# Minibinder mutations against Dimargaris cristalligena peptidylprolyl isomerase

The target was a peptidylprolyl isomerase from Dimargaris cristalligena.

Target sequence: MGVDIKTIAEGYGPNPKQGQTVTIHYTSILPNGSKFDSSHDRNCPSSFVVGRGKVIRGWEEAVLKMKKGGKAWLTVTPDYGFGSRGSLPIIPPNSKLIFDFELIDIK

Starting binder: GLDEEKASKLLLKILKNAKKMGVKEFEEAIKEVYGDDAEKYIKYFKEFIKENPEYRDYLKSMPFMFANLFFDYLEEKQ

Modelled complex:
Amino acid sequence: MGVDIKTIAEGYGPNPKQGQTVTIHYTSILPNGSKFDSSHDRNCPSSFVVGRGKVIRGWEEAVLKMKKGGKAWLTVTPDYGFGSRGSLPIIPPNSKLIFDFELIDIK
Amino acid sequence: GLDEEKASKLLLKILKNAKKMGVKEFEEAIKEVYGDDAEKYIKYFKEFIKENPEYRDYLKSMPFMFANLFFDYLEEKQ
């Protein structure tokens, strides 16, 4: 239950802390392999403040375990993602989600 | 709670225009989806942004995440 992190590239330095701003690139993937959202397609990295609860819980928990320059595959259970509602028509209810995650910067 | 059909239509319009999504574009999408009710939902959207100023950046950089946070907000208000 929660988030499983498969490290692809470790990165360097300290992990992010609560209250810091992280900058990421990501690709969101359904269990069937379909991509549905990617910051790469917009050429625009995404940033959020760690610990504010303003992104899905799977992202909040994963970045705390990553380092700057790191890459990981995240497997996020529905309760750490979009839950029983999902996000129709893209994400069915109770969907596991996969994210190709890259932590670019910590401030 | 949430009108799932309207929320789904709004999500698709936002994703279709994700490269150029900002406050004005989101309001226009609300107008297109909600029709006669648009003024109500634009008011909710403006309140949501006012309460969470960082979401202006989310709208541009993570529009899918933003849309779903807004749907959670709408569920709370209704």

All structures and binding effects here were predicted rather than measured, and experiments might show otherwise.

1. After M21K/E25S/I42E, the binder showed a large predicted loss in affinity relative to the parent (the best design so far, here the starting one). Binder loop residues M21 and E25, and I42 in helix 3, had made no lasting contact with the target, and the candidate could not be placed on it reliably. Charging two hydrophobic positions may have disturbed the binder's fold, but no mutation was tested alone.

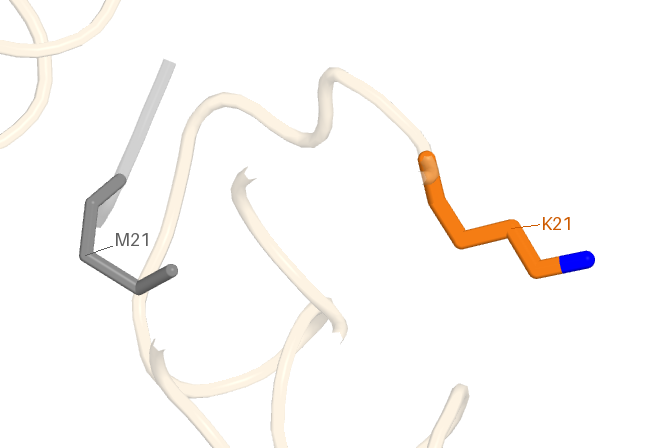
M21K laid onto the parent's pose, with the old side chain gray and the new one orange; target residues, blue in close-ups, are too distant to appear. Here and below, any dashes link polar atoms that lie close in one sampled model; the description keeps to bonds found in a majority of the models.

2. Y58F/M62Y was a regression from the parent in predicted binding. In helix 4, binder F58 kept the tyrosine's contacts with target K54 and V55 but lost F48. In the following loop, binder Y62 added target Y26 to the methionine's S46, V55 and W59. Binder M65, however, left target I56 and W59 for F82, suggesting that the ring at 62 displaced its neighbour. The parent was kept.

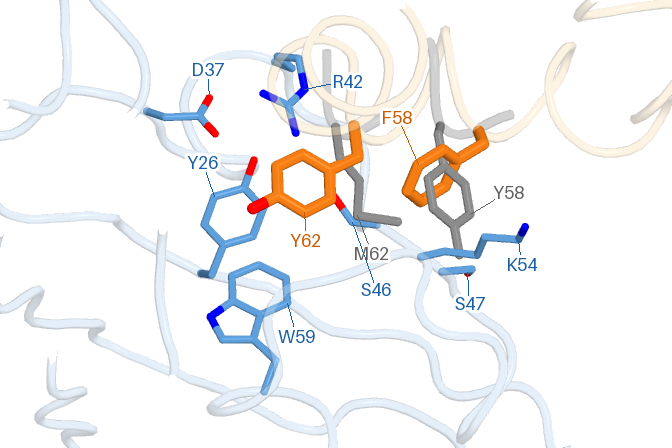
Y58F/M62Y with target Y26, S46, K54, W59 and nearby residues.

3. Relative to the parent, E54V/M62F/F64Y made the modelled interaction far weaker, and no dependable pose emerged. Binder E54 in helix 4 had only grazed target K54, whereas M62 was well packed and F64, in helix 5, sat among target F36, D37, F82, S87, I90 and I91. A rigid ring at 62 or a hydroxyl in that largely nonpolar pocket may have fitted poorly.

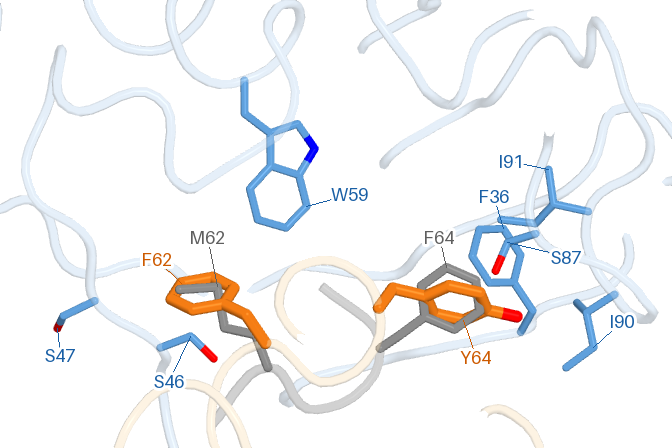
M62F/F64Y with target F36, S46, S47, W59, S87, I90 and I91.

4. The L11I/M21N/E54D candidate, modelled with the target, seemed a weaker binder and was dropped. Binder L11 in helix 1 had rested on target S87, but isoleucine only skimmed the S87 to I90 loop. Binder N21 stayed clear of the target, while D54 and L69 both lost touch with target K54. Looser packing at both sites may have outweighed new contacts from binder A18 and K60 to target R42.

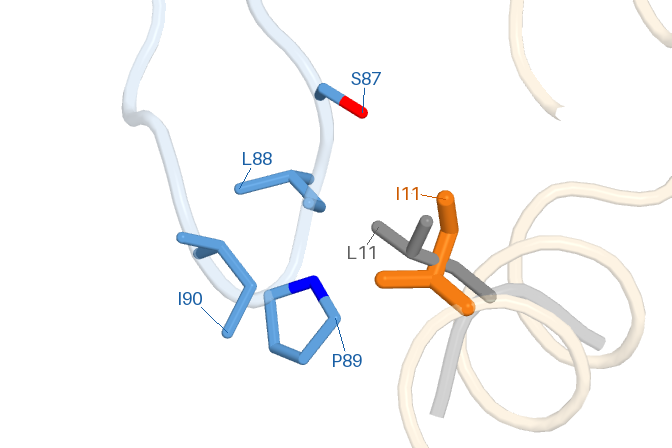
L11I beside target S87, L88, P89 and I90.

5. E54L/F64I was flagged for a predicted affinity loss and set aside. Binder I64 still met target F36, D37, F82 and I91 but no longer S87 or I90, probably filling the pocket less completely than the ring. Binder L54 brushed target V49 instead of K54. Binder N52 and Y55 also let go of target K54, and binder N68 lost its hydrogen bond to target S87.

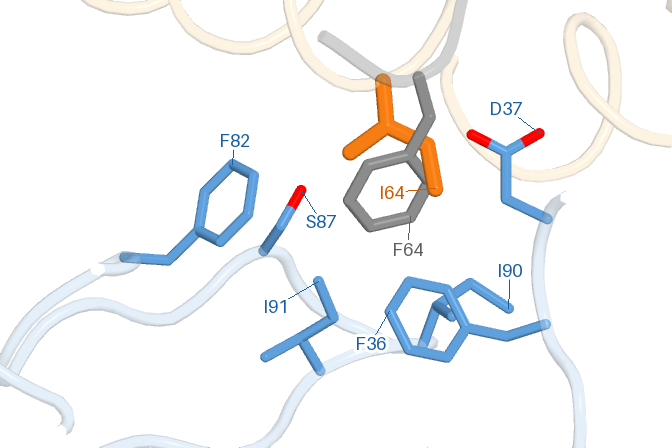
F64I among target F36, D37, F82, S87, I90 and I91.

6. Modelling suggested that, upon E54R/D72F, the binder lost affinity, so the parent stayed. Binder R54 packed against target V49, but F72 in helix 5 reduced the aspartate's salt bridge with target R85 to a glancing contact. The hydrogen bond from binder N52 to target K54 also disappeared. Losing a charge pair and placing a positive charge near that lysine were both plausible costs.

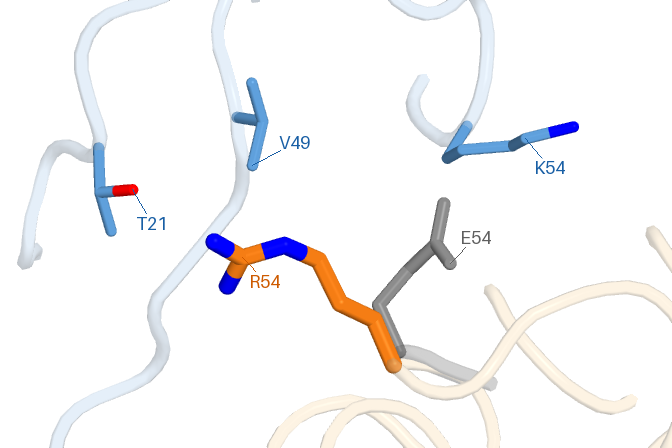
E54R near target T21, V49 and K54.

7. After E4I/V23I, the binder showed a predicted gain in affinity, and this candidate became the parent. In helix 1, binder position 4 traded a faint contact with target R85 for one with L88, while loop position 23 remained off the interface. These contacts did little to explain the gain, and neither mutation could be credited separately.

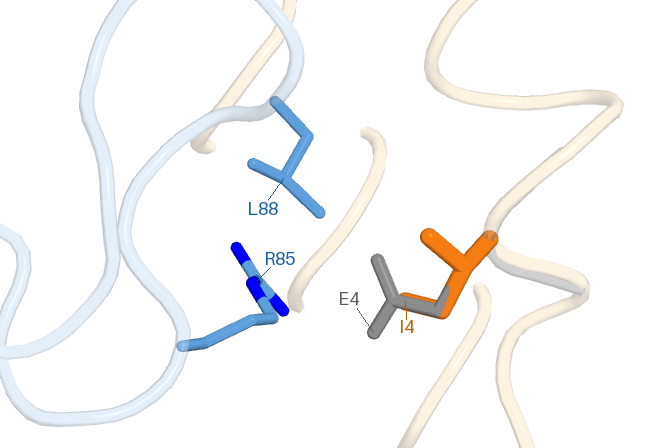
E4I near target R85 and L88.

8. S61T/D72Y was a step back from the new parent in computed binding. Binder T61 in helix 4 kept serine's backbone hydrogen bonds to target R42 and S46, although binder K60 lost target C44 and binder Y58 lost a hydrogen bond to the backbone of target K54. Binder Y72 lay against target R85 without a salt bridge. As with D72F, a ring seemed a poor substitute for the charge, though neither was tested alone.

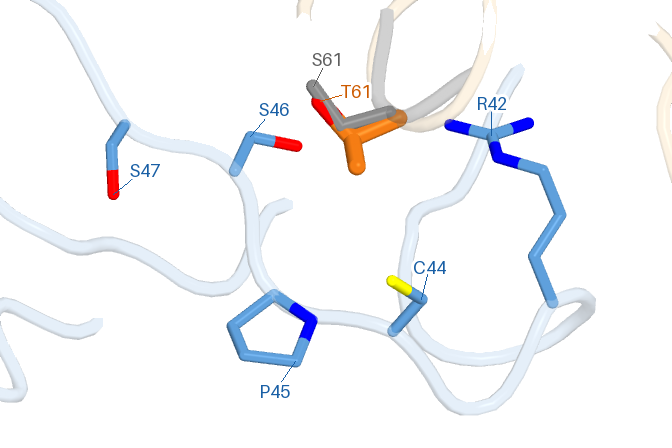
S61T with target R42, C44, P45, S46 and S47.

9. Compared with the parent, L12D/M62F/D72W made the predicted interaction much weaker, leaving no trustworthy pose. It put a charge where binder L12, in helix 1, had covered target P89, replaced the flexible methionine beside target V55 and W59, and removed an acid paired with target R85. Any of these could have contributed.

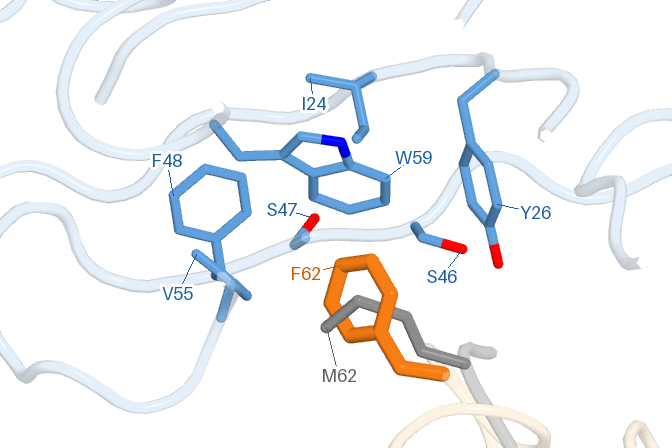
M62F with target I24, Y26, S46, S47, F48, V55 and W59.

10. Modelled in the complex, the F64W candidate appeared to bind far more weakly. Binder W64 reached target S28, L97 and F99 and hydrogen-bonded to S87, but gave up I90 and I91. Binder L11 also came off target S87. This lone mutation showed that new contacts need not help: the larger ring probably disturbed the fit against the target's S87 to I91 loop.

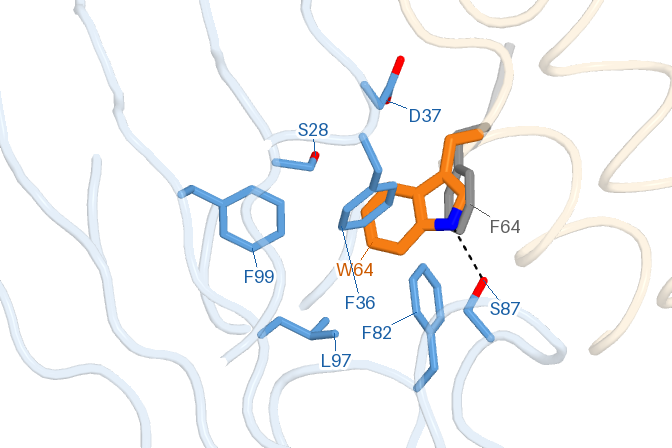
F64W among target S28, F36, D37, F82, S87, L97 and F99.

11. L11F was marked as a large predicted loss of affinity. Binder position 11 moved from target S87 to I90, while binder L15 lost I90 and binder N68 switched its hydrogen bond from target S87 to R85. The ring seemed to take a neighbour's place on the target loop, and new contacts with target R42 did not compensate.

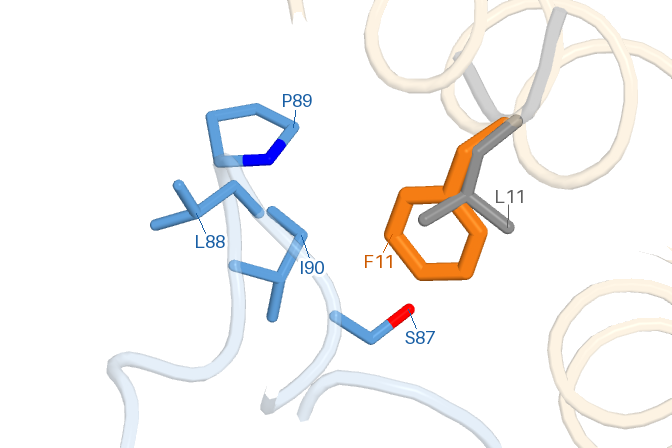
L11F beside target S87, L88, P89 and I90.

12. The models suggested that L11M/A18Y cost the binder much of its affinity. Binder M11 lay on target P89 instead of S87. Further along helix 1, where alanine had hardly reached target R42, binder Y18 packed against target D41 and R42 and hydrogen-bonded to D41. Meanwhile binder E54 and Y58 lost polar bonds to target K54, and Y58 left target V55, so the new side chains may have shifted the binder's seating.

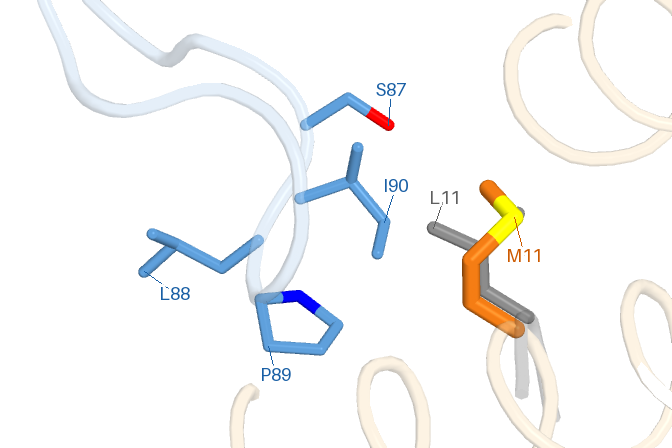
L11M beside target S87, L88, P89 and I90.

13. After S8G/L12V/N68Q, predicted affinity fell below the parent's. Binder G8 in helix 1 lacked serine's hydrogen bond to the backbone of target L88. Binder V12 still covered target P89, and Q68 in helix 5 preserved asparagine's packing with target F82 and hydrogen bond to S87, but binder L11 lost target S87. Glycine and valine favor helices less than the residues they replaced, which may have loosened helix 1.

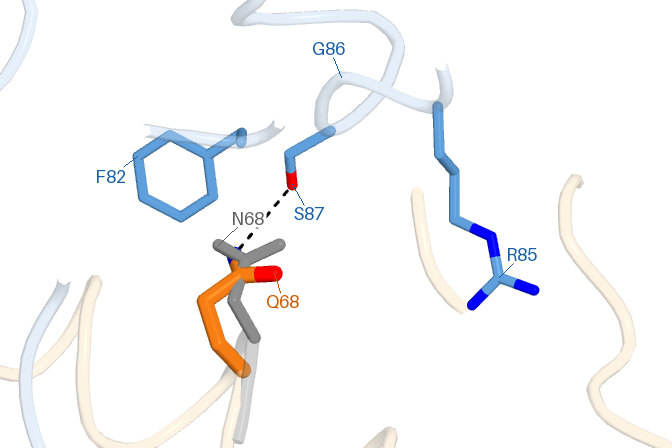
N68Q with target F82, R85, G86 and S87.

14. L12Y/N68L/E75N was a large regression from the parent in modelled binding. Binder Y12 no longer held target P89, and binder L68 touched target F82 and S87 but had no side-chain hydrogen bond to offer. In helix 5, binder N75 gave up glutamate's salt bridge to target R85. Polar and nonpolar losses along the same stretch of target probably added up.

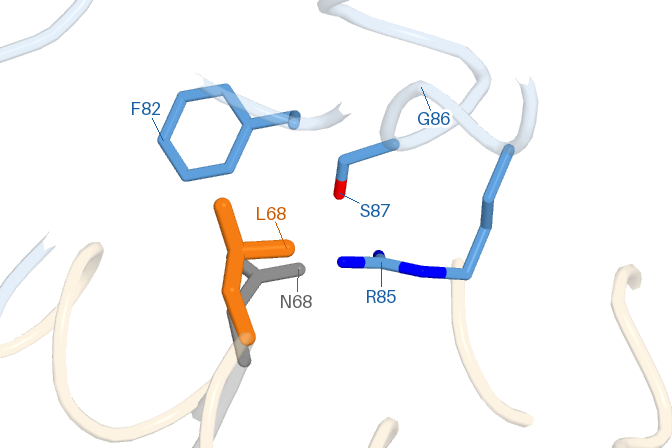
N68L with target F82, R85, G86 and S87.

15. Relative to the parent, F71W weakened the predicted interaction and was not kept. In helix 5, binder W71 packed against target R85, which phenylalanine had only grazed. However, binder L2 left that arginine, and binder N52 and E54 lost their bonds to target K54, although Y55 gained one. The extra bulk may have improved a local contact at the expense of the wider fit.

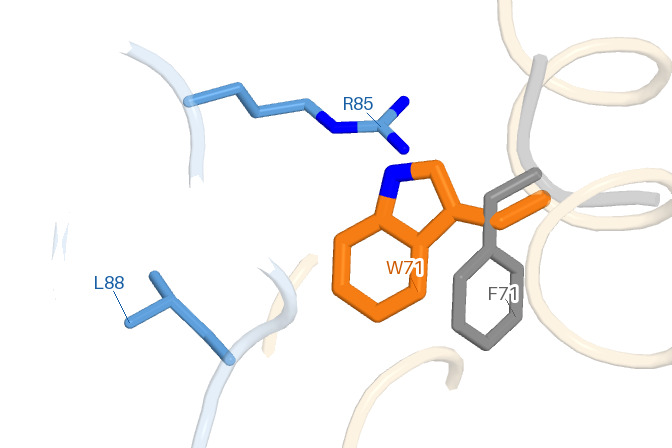
F71W near target R85 and L88.

16. The K19S/M21K/E25S candidate, modelled with the target, seemed a stronger binder and became the parent. Binder S19 in helix 1 settled against target R42, where lysine had only brushed D41 and R42, perhaps because like charges no longer repelled. Binder K21 and S25 stayed off the interface. Binder L12 gained target I90, and binder Y55 and K60 gained hydrogen bonds to target K54 and R42, respectively, while binder S8 and E54 lost their polar bonds. M21K/E25S had also been in candidate 1, pointing to I42E as the likely problem there, though the backgrounds differed.

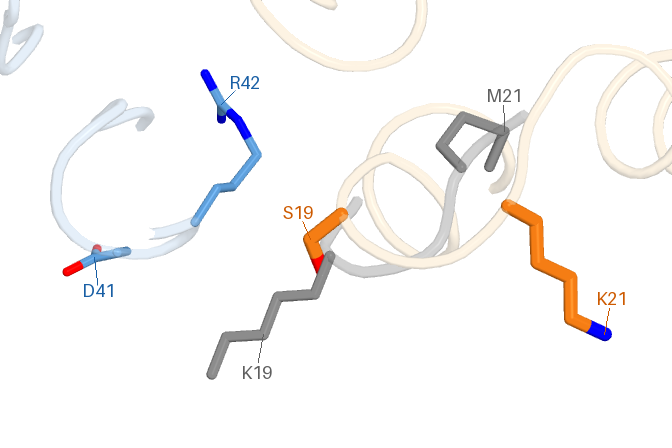
K19S/M21K with target D41 and R42.

17. L12R/M65S was flagged for a large drop in expected affinity. Binder M65 in helix 5 had filled a hydrophobic patch of target V55, I56, W59 and F82, whereas serine scarcely reached target K54 and V55. Binder R12 kept target P89 but lost I90. Uncovering nonpolar surface was the likely cost, despite a restored hydrogen bond from binder S8 to target L88.

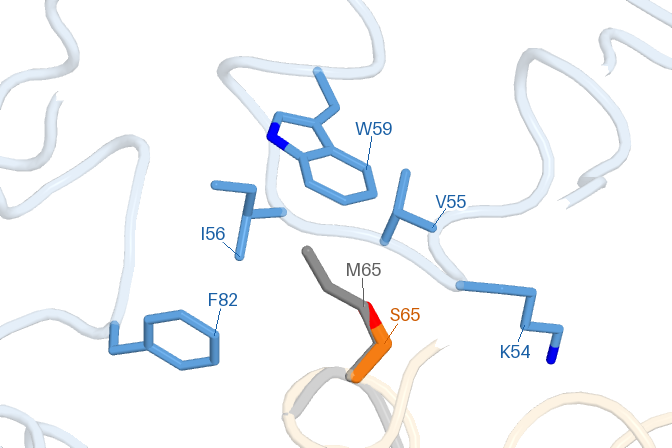
M65S with target K54, V55, I56, W59 and F82.

18. Modelling suggested that the binder retained about the same affinity upon I30L. Neither side chain at this position in binder helix 2 made lasting contact with the target, and the fold apparently tolerated the conservative swap. The mutation was not carried forward.

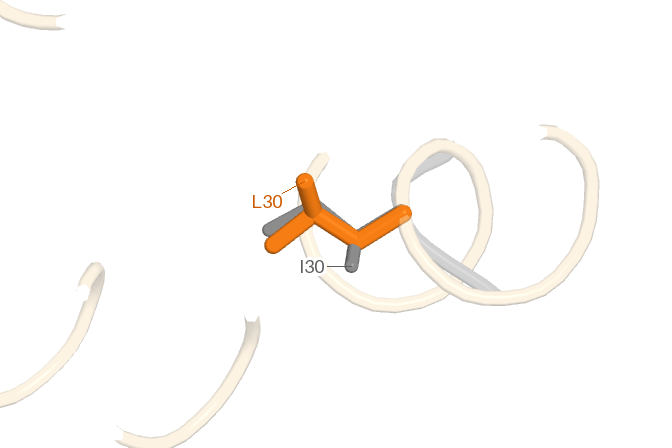
I30L, with no target residue near enough to draw.

19. After N17V, the binder showed a predicted gain in affinity over the parent, and the mutation was kept. Binder position 17, in helix 1, had no stable target contact before or after, so the interface offered no explanation. An effect within the binder itself was possible.

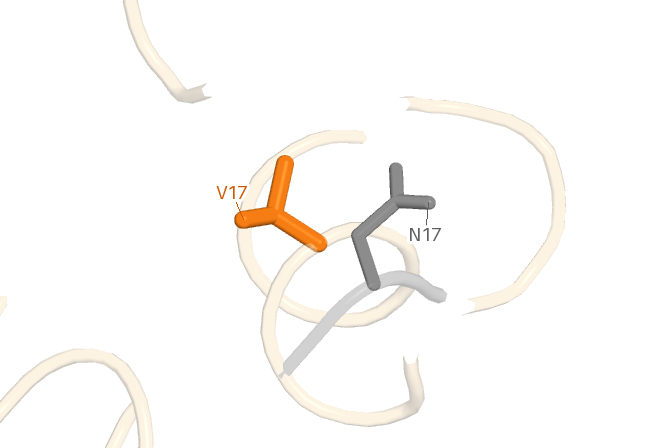
N17V, with no target residue near enough to draw.

Candidate 19 was the best design overall. It carried E4I/N17V/K19S/M21K/V23I/E25S and was predicted to bind far better than the starting binder, with a confidently modelled interface.

Final binder: GLDIEKASKLLLKILKVASKKGIKSFEEAIKEVYGDDAEKYIKYFKEFIKENPEYRDYLKSMPFMFANLFFDYLEEKQ

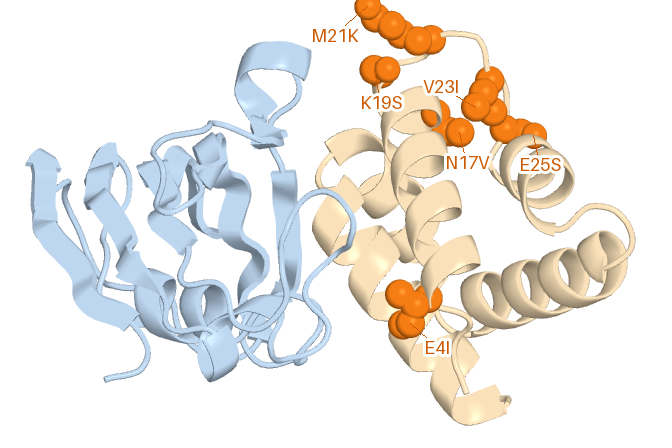
The final complex, with the target pale blue, the binder pale orange and side chains that differ from the start as orange spheres.

The predictions favored a binder centred on hydrophobic side chains of closely matched size. Binder F64 filled the pocket around target F36, F82, I90 and I91, while binder M62 and M65 covered target V55, W59 and their neighbours. Binder L11 and L12 lay along the target's S87 to I90 loop. Larger aromatics at 11 and 64 were strongly disfavored on their own. Rings at 62, isoleucine or tyrosine at 64, and serine at 65 fared poorly too, though only tested alongside other mutations.

Around this centre, the predictions favored acidic binder D72 and E75 facing target R85, and a small amide, binder N68, beside target F82 and R85. Binder Y55, Y58 and L69 met target K54, and the backbone of binder K60 and S61 bonded to target R42, with S61 also reaching Y26 and S46. The predicted gains all came from mutations at the edge of the interface or away from it. The models thus favored preserving the central packing and charge pairs, and avoiding added bulk that won a local contact while displacing others.